Student: The target is a Streptococcus toxin of the type II toxin-antitoxin RelE/ParE family.

Target sequence: MEHIEKVKEIFQRLESQTPIDYSQIASESYELFVSELDRRLLPVNCDKLLIDDKVRVYYYAYDELIVYVITHIRTDIPIITGLLVENKLQAYIIN

Starting minibinder: MSKKNLTKEERKKKAKRRIRAYIFISRMAPLFENLPEEEAEKIEEKLLSGDATLKDYEKILKKFEKMAEEYEKKTGKPLKGLEFPLEGFQ

Backbone model:
Amino acid sequence: MEHIEKVKEIFQRLESQTPIDYSQIASESYELFVSELDRRLLPVNCDKLLIDDKVRVYYYAYDELIVYVITHIRTDIPIITGLLVENKLQAYIIN
Amino acid sequence: MSKKNLTKEERKKKAKRRIRAYIFISRMAPLFENLPEEEAEKIEEKLLSGDATLKDYEKILKKFEKMAEEYEKKTGKPLKGLEFPLEGFQ
Repeated sequence: MEHIEKVKEIFQRLESQTPIDYSQIASESYELFVSELDRRLLPVNCDKLLIDDKVRVYYYAYDELIVYVITHIRTDIPIITGLLVENKLQAYIIN
Repeated sequence: MSKKNLTKEERKKKAKRRIRAYIFISRMAPLFENLPEEEAEKIEEKLLSGDATLKDYEKILKKFEKMAEEYEKKTGKPLKGLEFPLEGFQ
């Protein structure tokens, strides 16, 4: 699972004490235009970090939790990691 | 659902369908914007639940095809989303 370190890092920000079974995490990745990203689910003031027209986005889902990791399209270096709960951004990591 | 007893494998597949729903809605945003707001919200909610089936997606895509045809006929302009392949949906 690529970027598992980011997934582990952001799950540490959950206030719930429910353990995460990493074998049950579903994952997929996509190349998306930055214009396709739902800005309601992105951190405030992240526009300067999204320099290229396109990014790669990894999605990880565990029950109702979704984690996304946005990476540079060419280098696959993480830019933003977000934790979504009930379709709201609950936590994020820059870089 | 109130009475679902899902295995771990079934929970993982449902979670994957939620990911695909996020991508579908993103790629079909222009079509969703051309639906009545209440109808679009109901469709999005069903898709994001992870319970939508392949038949649900096919029905939505057929609706979008009809909308796109009518839109282009009236305006002379295409109404399209980005491609969203359904292969691998199970």

Tutor: All structures and outcomes here are computed predictions, untested by experiment.

Student: Does K to S at binder position 12 leave predicted binding increased, decreased, or unchanged?

Tutor: Decreased. K12, in the binder's first helix, hydrogen-bonds to the backbone of target S23 and rests against Q24 and A26. Serine only grazes A26, probably for lack of reach, and binder K8 and K16 lose their salt bridges too.

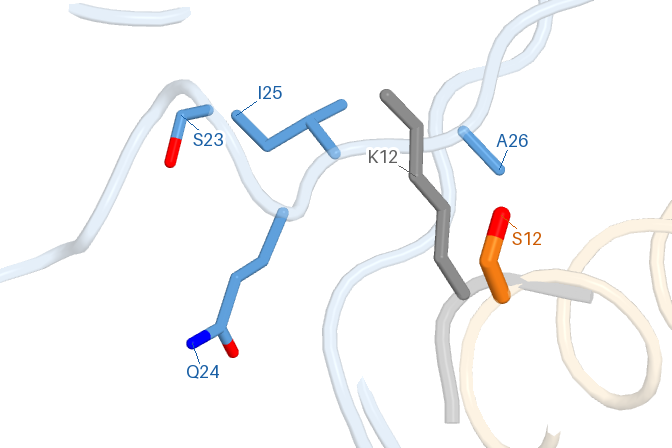
K to S at position 12, with the old side chain gray, the new one orange, and target S23, Q24, I25 and A26 blue. Here and below, any dashes link polar atoms that lie close in one sampled model; the description keeps to bonds found in a majority of the models.

Student: Suppose I claim that K to L at position 12 makes a better binder. Do you agree?

Tutor: I disagree; it's predicted to be about equal. Leucine loses the same hydrogen bond and salt bridges as serine, but stays against target Q24 and A26. That suggests covering this patch matters more than carrying a charge. The parent sequence, our best so far, keeps K12.

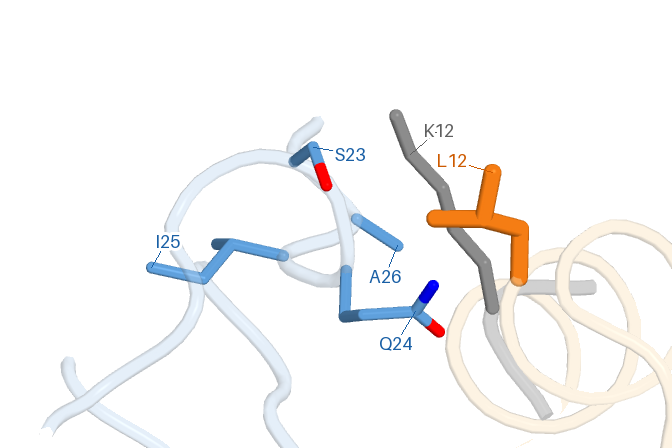
K to L at position 12, beside target S23 through A26.

Student: Does L to R at position 82 hurt binding?

Tutor: No, it's predicted to help. Leucine in this binder loop only leans on target E36. Arginine adds a salt bridge to that acid and reaches target F33, so its charge and length both seem useful. Binder R18 also pairs with target E64. This mutant becomes the parent sequence.

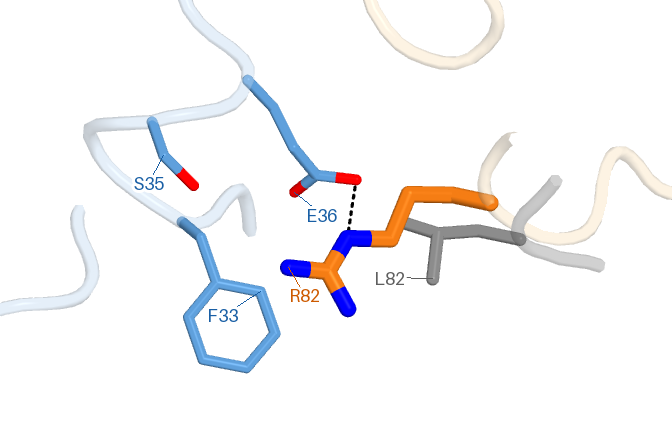
L to R at position 82, with target F33, S35 and E36.

Student: Up, down, or flat: binding after K to H at position 8?

Tutor: Down, in the prediction. Histidine at this first-helix site retains contact with target Q24 and bonds to the S23 backbone, but gives up lysine's salt bridge to D21. Binder K12 loses its own bond to S23, and R18 its salt bridge, apparently outweighing the gain.

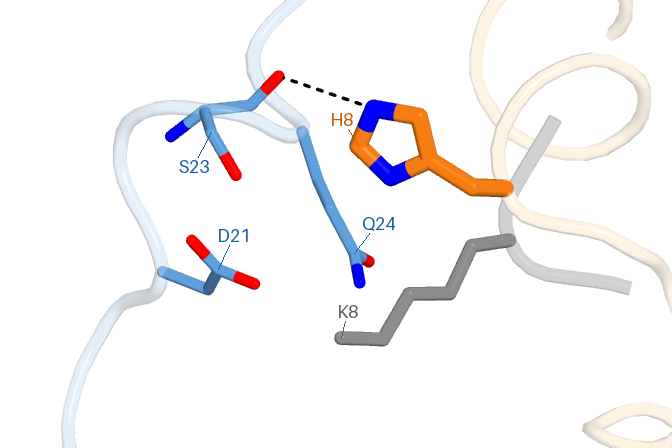
K to H at position 8, near target D21, S23 and Q24.

Student: Does A to L at position 15 give better affinity than the parent sequence has?

Tutor: No, poorer predicted affinity. This first-helix alanine sits against target A61. Leucine also touches A26, Y62 and D63, yet binder K8, R11 and K16 lose salt bridges. The extra bulk may shift how the helix sits.

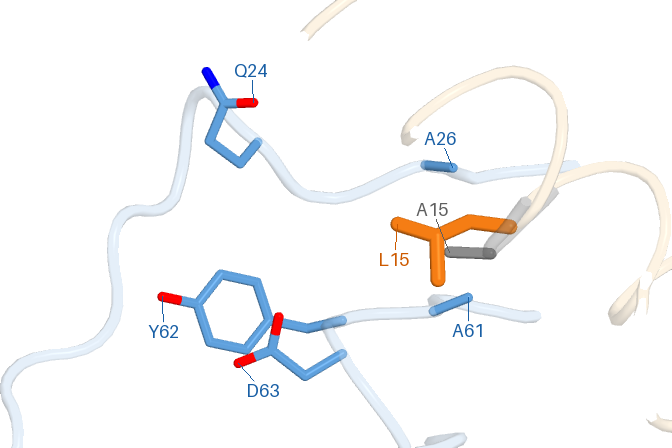
A to L at position 15, among target A26, A61, Y62 and D63.

Student: How would you classify the effect of E to K at position 9?

Tutor: Predicted binding is unchanged. Either residue in this first-helix position merely brushes target Q24, so reversing the charge seems to have little to act on. E9 stays.

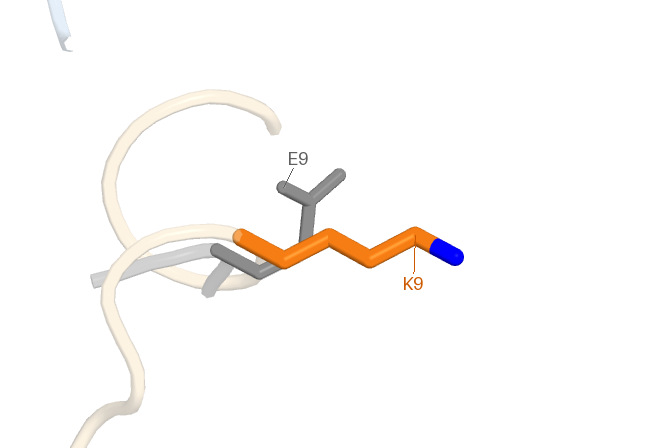
E to K at position 9, with no target residue close enough to draw.

Student: Agree or disagree: the mutant with A to K at position 29 beats the parent sequence?

Tutor: Agree, it's predicted to bind far better. Alanine has no lasting target contact, whereas lysine extends from the first helix to lie along target E36 and hydrogen-bond to the backbones of S35 and L37. Backbone carbonyls suit its amino group, which plausibly anchors this part of the helix. Binder R18 also trades its salt bridge with target E64 for a backbone bond and meets I66, while binder Y22 reaches target Y59. The substitution is carried forward.

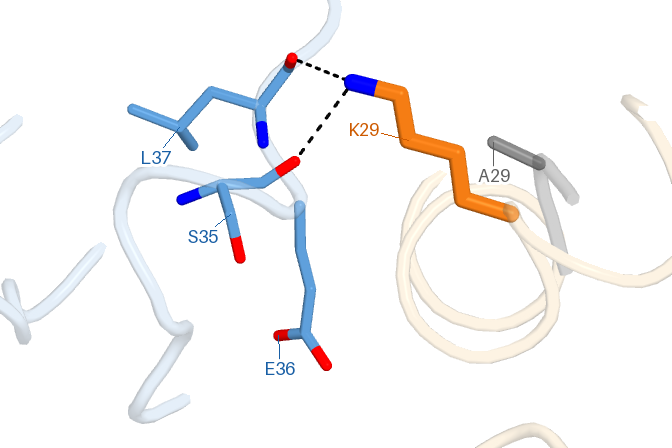
A to K at position 29, with target S35, E36 and L37.

Student: Does K to R at position 14 harm binding?

Tutor: No, modelled binding is essentially unchanged. This first-helix site stays positive, and neither residue steadily engages the target. K14 remains.

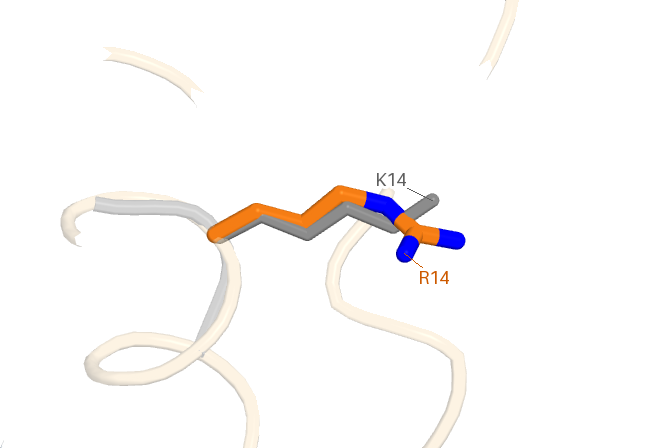
K to R at position 14, with no target residue within drawing range.

Student: And after E to D at position 83, is binding up, down, or flat?

Tutor: Flat, as computed. Shortening this loop acid neither makes nor breaks a persistent target contact, and the parent sequence keeps E83.

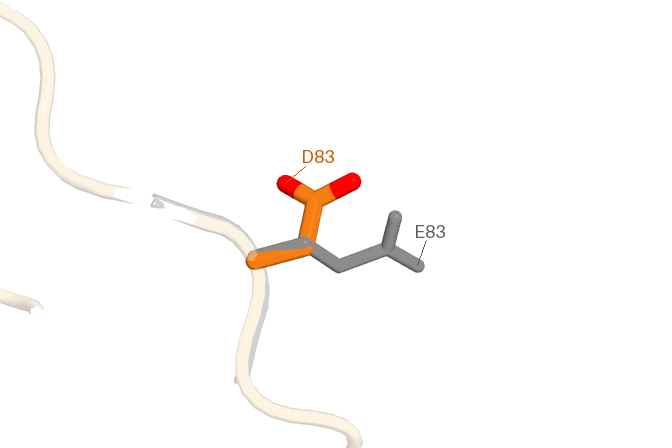
E to D at position 83, with the target too distant to draw.

Student: Does S to F at position 26 improve affinity?

Tutor: No, predicted affinity is far poorer. The small first-helix serine fits against target L32 and E36 and bonds to the E36 backbone. Phenylalanine has no hydroxyl and lies against target D38, L41 and Y59 instead. Binder Y22 loses Y59, and binder R18 loses contacts too, suggesting that the ring crowds the interface.

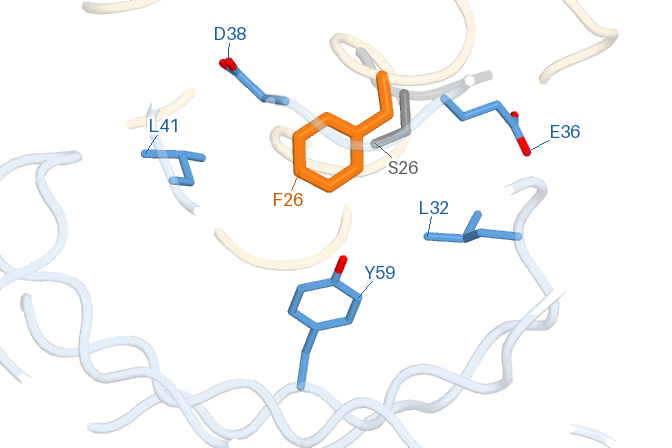
S to F at position 26, among target L32, E36, D38, L41 and Y59.

Student: Is binding increased, decreased, or unchanged by R to I at position 82?

Tutor: Decreased, by prediction. In this parent sequence, arginine bonds to the backbone of target E31 as well as engaging F33 and E36. Isoleucine still touches E36, but its short, nonpolar side chain can supply neither hydrogen bond nor salt bridge. Binder S26 also loses its bond to E36.

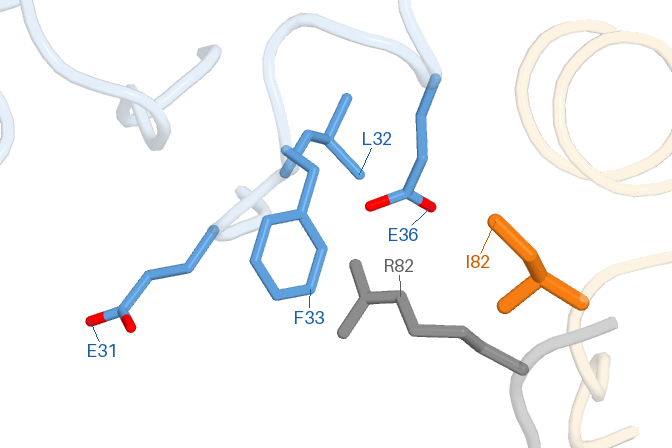
R to I at position 82, with target E31, L32, F33 and E36.

Student: My claim is that R to L at position 27 gives a better binder. Agreed?

Tutor: Agreed, it's expected to bind better. Here the first-helix arginine only skims target Y30, E31, L32 and E36. Leucine settles onto Y30 and L32, strand residues that probably suit a hydrophobic partner. Binder K16 also gains a backbone bond to target S27, and binder I23 meets target E28. L27 joins the parent sequence.

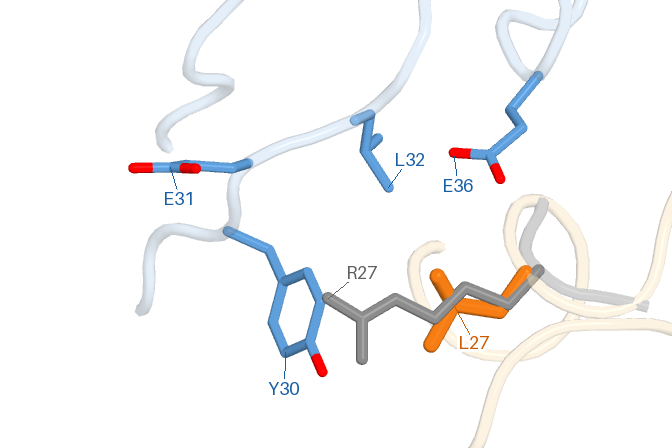
R to L at position 27, beside target Y30, E31, L32 and E36.

Student: Is R to A at position 82 harmful?

Tutor: Yes, it hurts predicted binding. Alanine loses target E31 and F33 and hardly reaches E36, while binder K16 and S26 shed contacts. Since a small residue falls short too, isoleucine's problem is unlikely to be bulk alone.

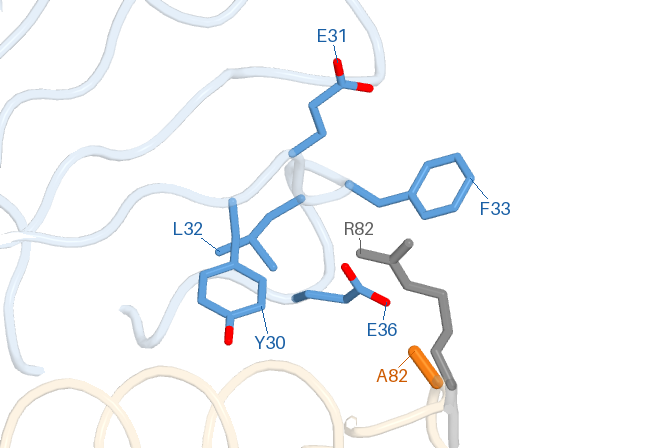
R to A at position 82, with target Y30 through F33 and E36.

Student: Which way does binding go with E to N at position 83: up, down, or flat?

Tutor: The prediction is flat. Both loop residues make only glancing contact with target Y30, so the negative charge appears dispensable. E83 is retained.

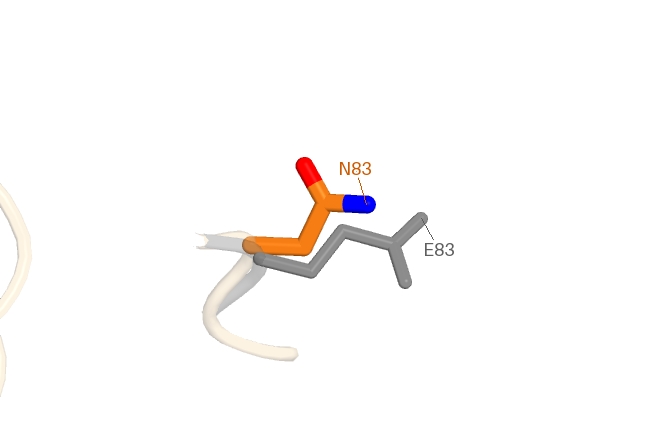
E to N at position 83, with no target residue near enough to show.

Student: Does Y to H at position 22 give better affinity than the parent sequence has?

Tutor: No, about equal predicted affinity. This first-helix tyrosine touches target L41, Y59, I66 and L84 and hydrogen-bonds to N87. The smaller histidine keeps only Y59, and binder R20 and L27 lose some packing. The contacts don't explain why this costs so little. Y22 stays.

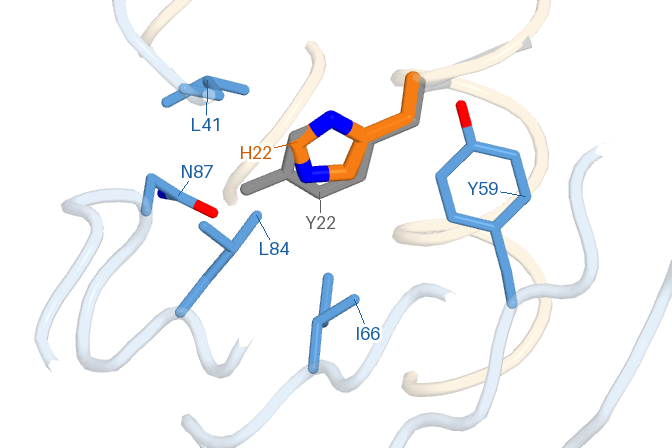
Y to H at position 22, among target L41, Y59, I66, L84 and N87.

Student: With L27 now present, how do you classify R to I at position 82?

Tutor: Predicted binding is greatly decreased. Isoleucine loses target E31, F33 and the salt bridge, and now scarcely meets E36. Binder K16 and I23 lose contacts as well. The larger penalty might mean that R82 matters more once binder R27 no longer offers positive charge nearby.

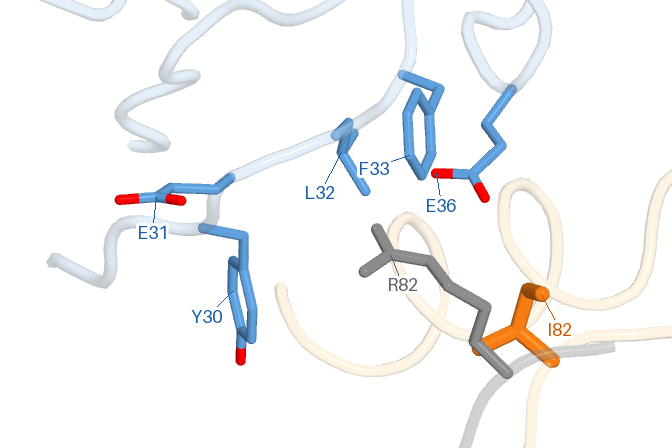
R to I at position 82, near target Y30 through F33 and E36.

Student: Would you agree that R to V at position 18 makes a better binder?

Tutor: I'd disagree; it's modelled as about equal. Valine gives up this first-helix arginine's bonds to the backbones of target D63 and E64 but still touches I66. Those bonds may add little over bonding to water. R18 is kept.

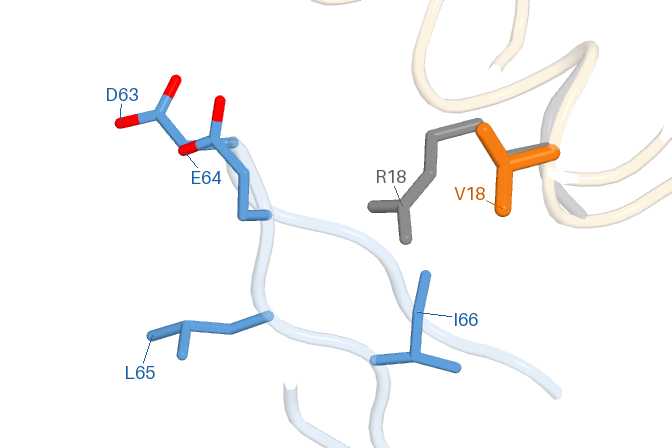
R to V at position 18, alongside target D63 through I66.

Student: Does binding suffer with R to H at position 82?

Tutor: Yes, computed binding weakens. Histidine keeps target F33 and hydrogen-bonds to E36, but lacks the salt bridge and the E31 backbone bond, and binder R20 loses packing against target E28. Being shorter and mostly neutral, histidine seems only a partial replacement.

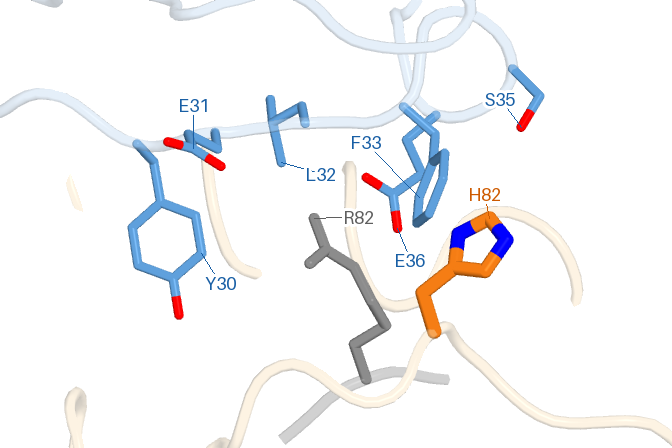
R to H at position 82, with target residues including E31, F33 and E36.

Student: Up, down, or flat for L to K at position 54?

Tutor: Flat, in the prediction. This site in the binder's third helix has no stable target contact with either residue, and L54 stays.

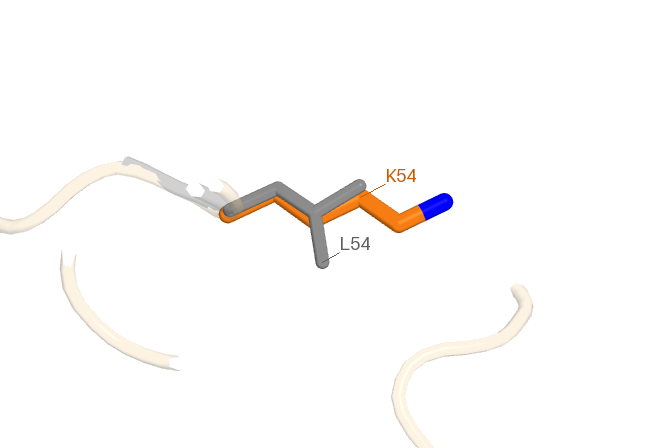
L to K at position 54, with no target residue close enough to appear.

Student: Which design is best overall, and what does this target want?

Tutor: The best combines L to R at position 82, A to K at position 29 and R to L at position 27. It is predicted to bind far better than the start, with a confidently modelled interface.

Its sequence: MSKKNLTKEERKKKAKRRIRAYIFISLMKPLFENLPEEEAEKIEEKLLSGDATLKDYEKILKKFEKMAEEYEKKTGKPLKGREFPLEGFQ

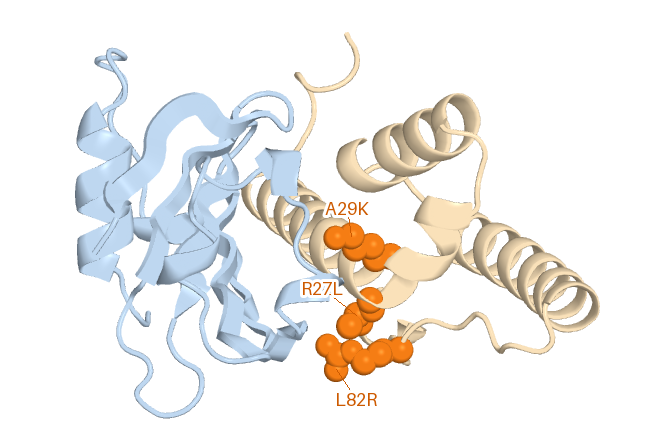
The whole final complex, with the target pale blue, the binder pale orange, and side chains that differ from the start as orange spheres.

Tutor: The predictions favor a helix laid against the target's strands, with long, positive side chains around target E36. Binder K29 reaches the backbone on either side of that acid, while R82 pairs with it from a loop and outperforms leucine, isoleucine, alanine and histidine. Against target Y30 and L32, they favor hydrophobic leucine at position 27.

Further along, they favor lysine at position 8 and a residue at 12 long enough to cover target Q24 and A26. Binder I19 and I23 supply nonpolar packing, and K16 and R20 pair with target E28, though no mutant tests those positions directly.

The substitutions to avoid are those that add bulk at binder A15 or especially S26, or remove R82. Those tried at 9, 14, 54 and 83, which have little target contact, leave predicted binding much the same. So do those at 18 and 22, so even a well-connected residue need not be essential.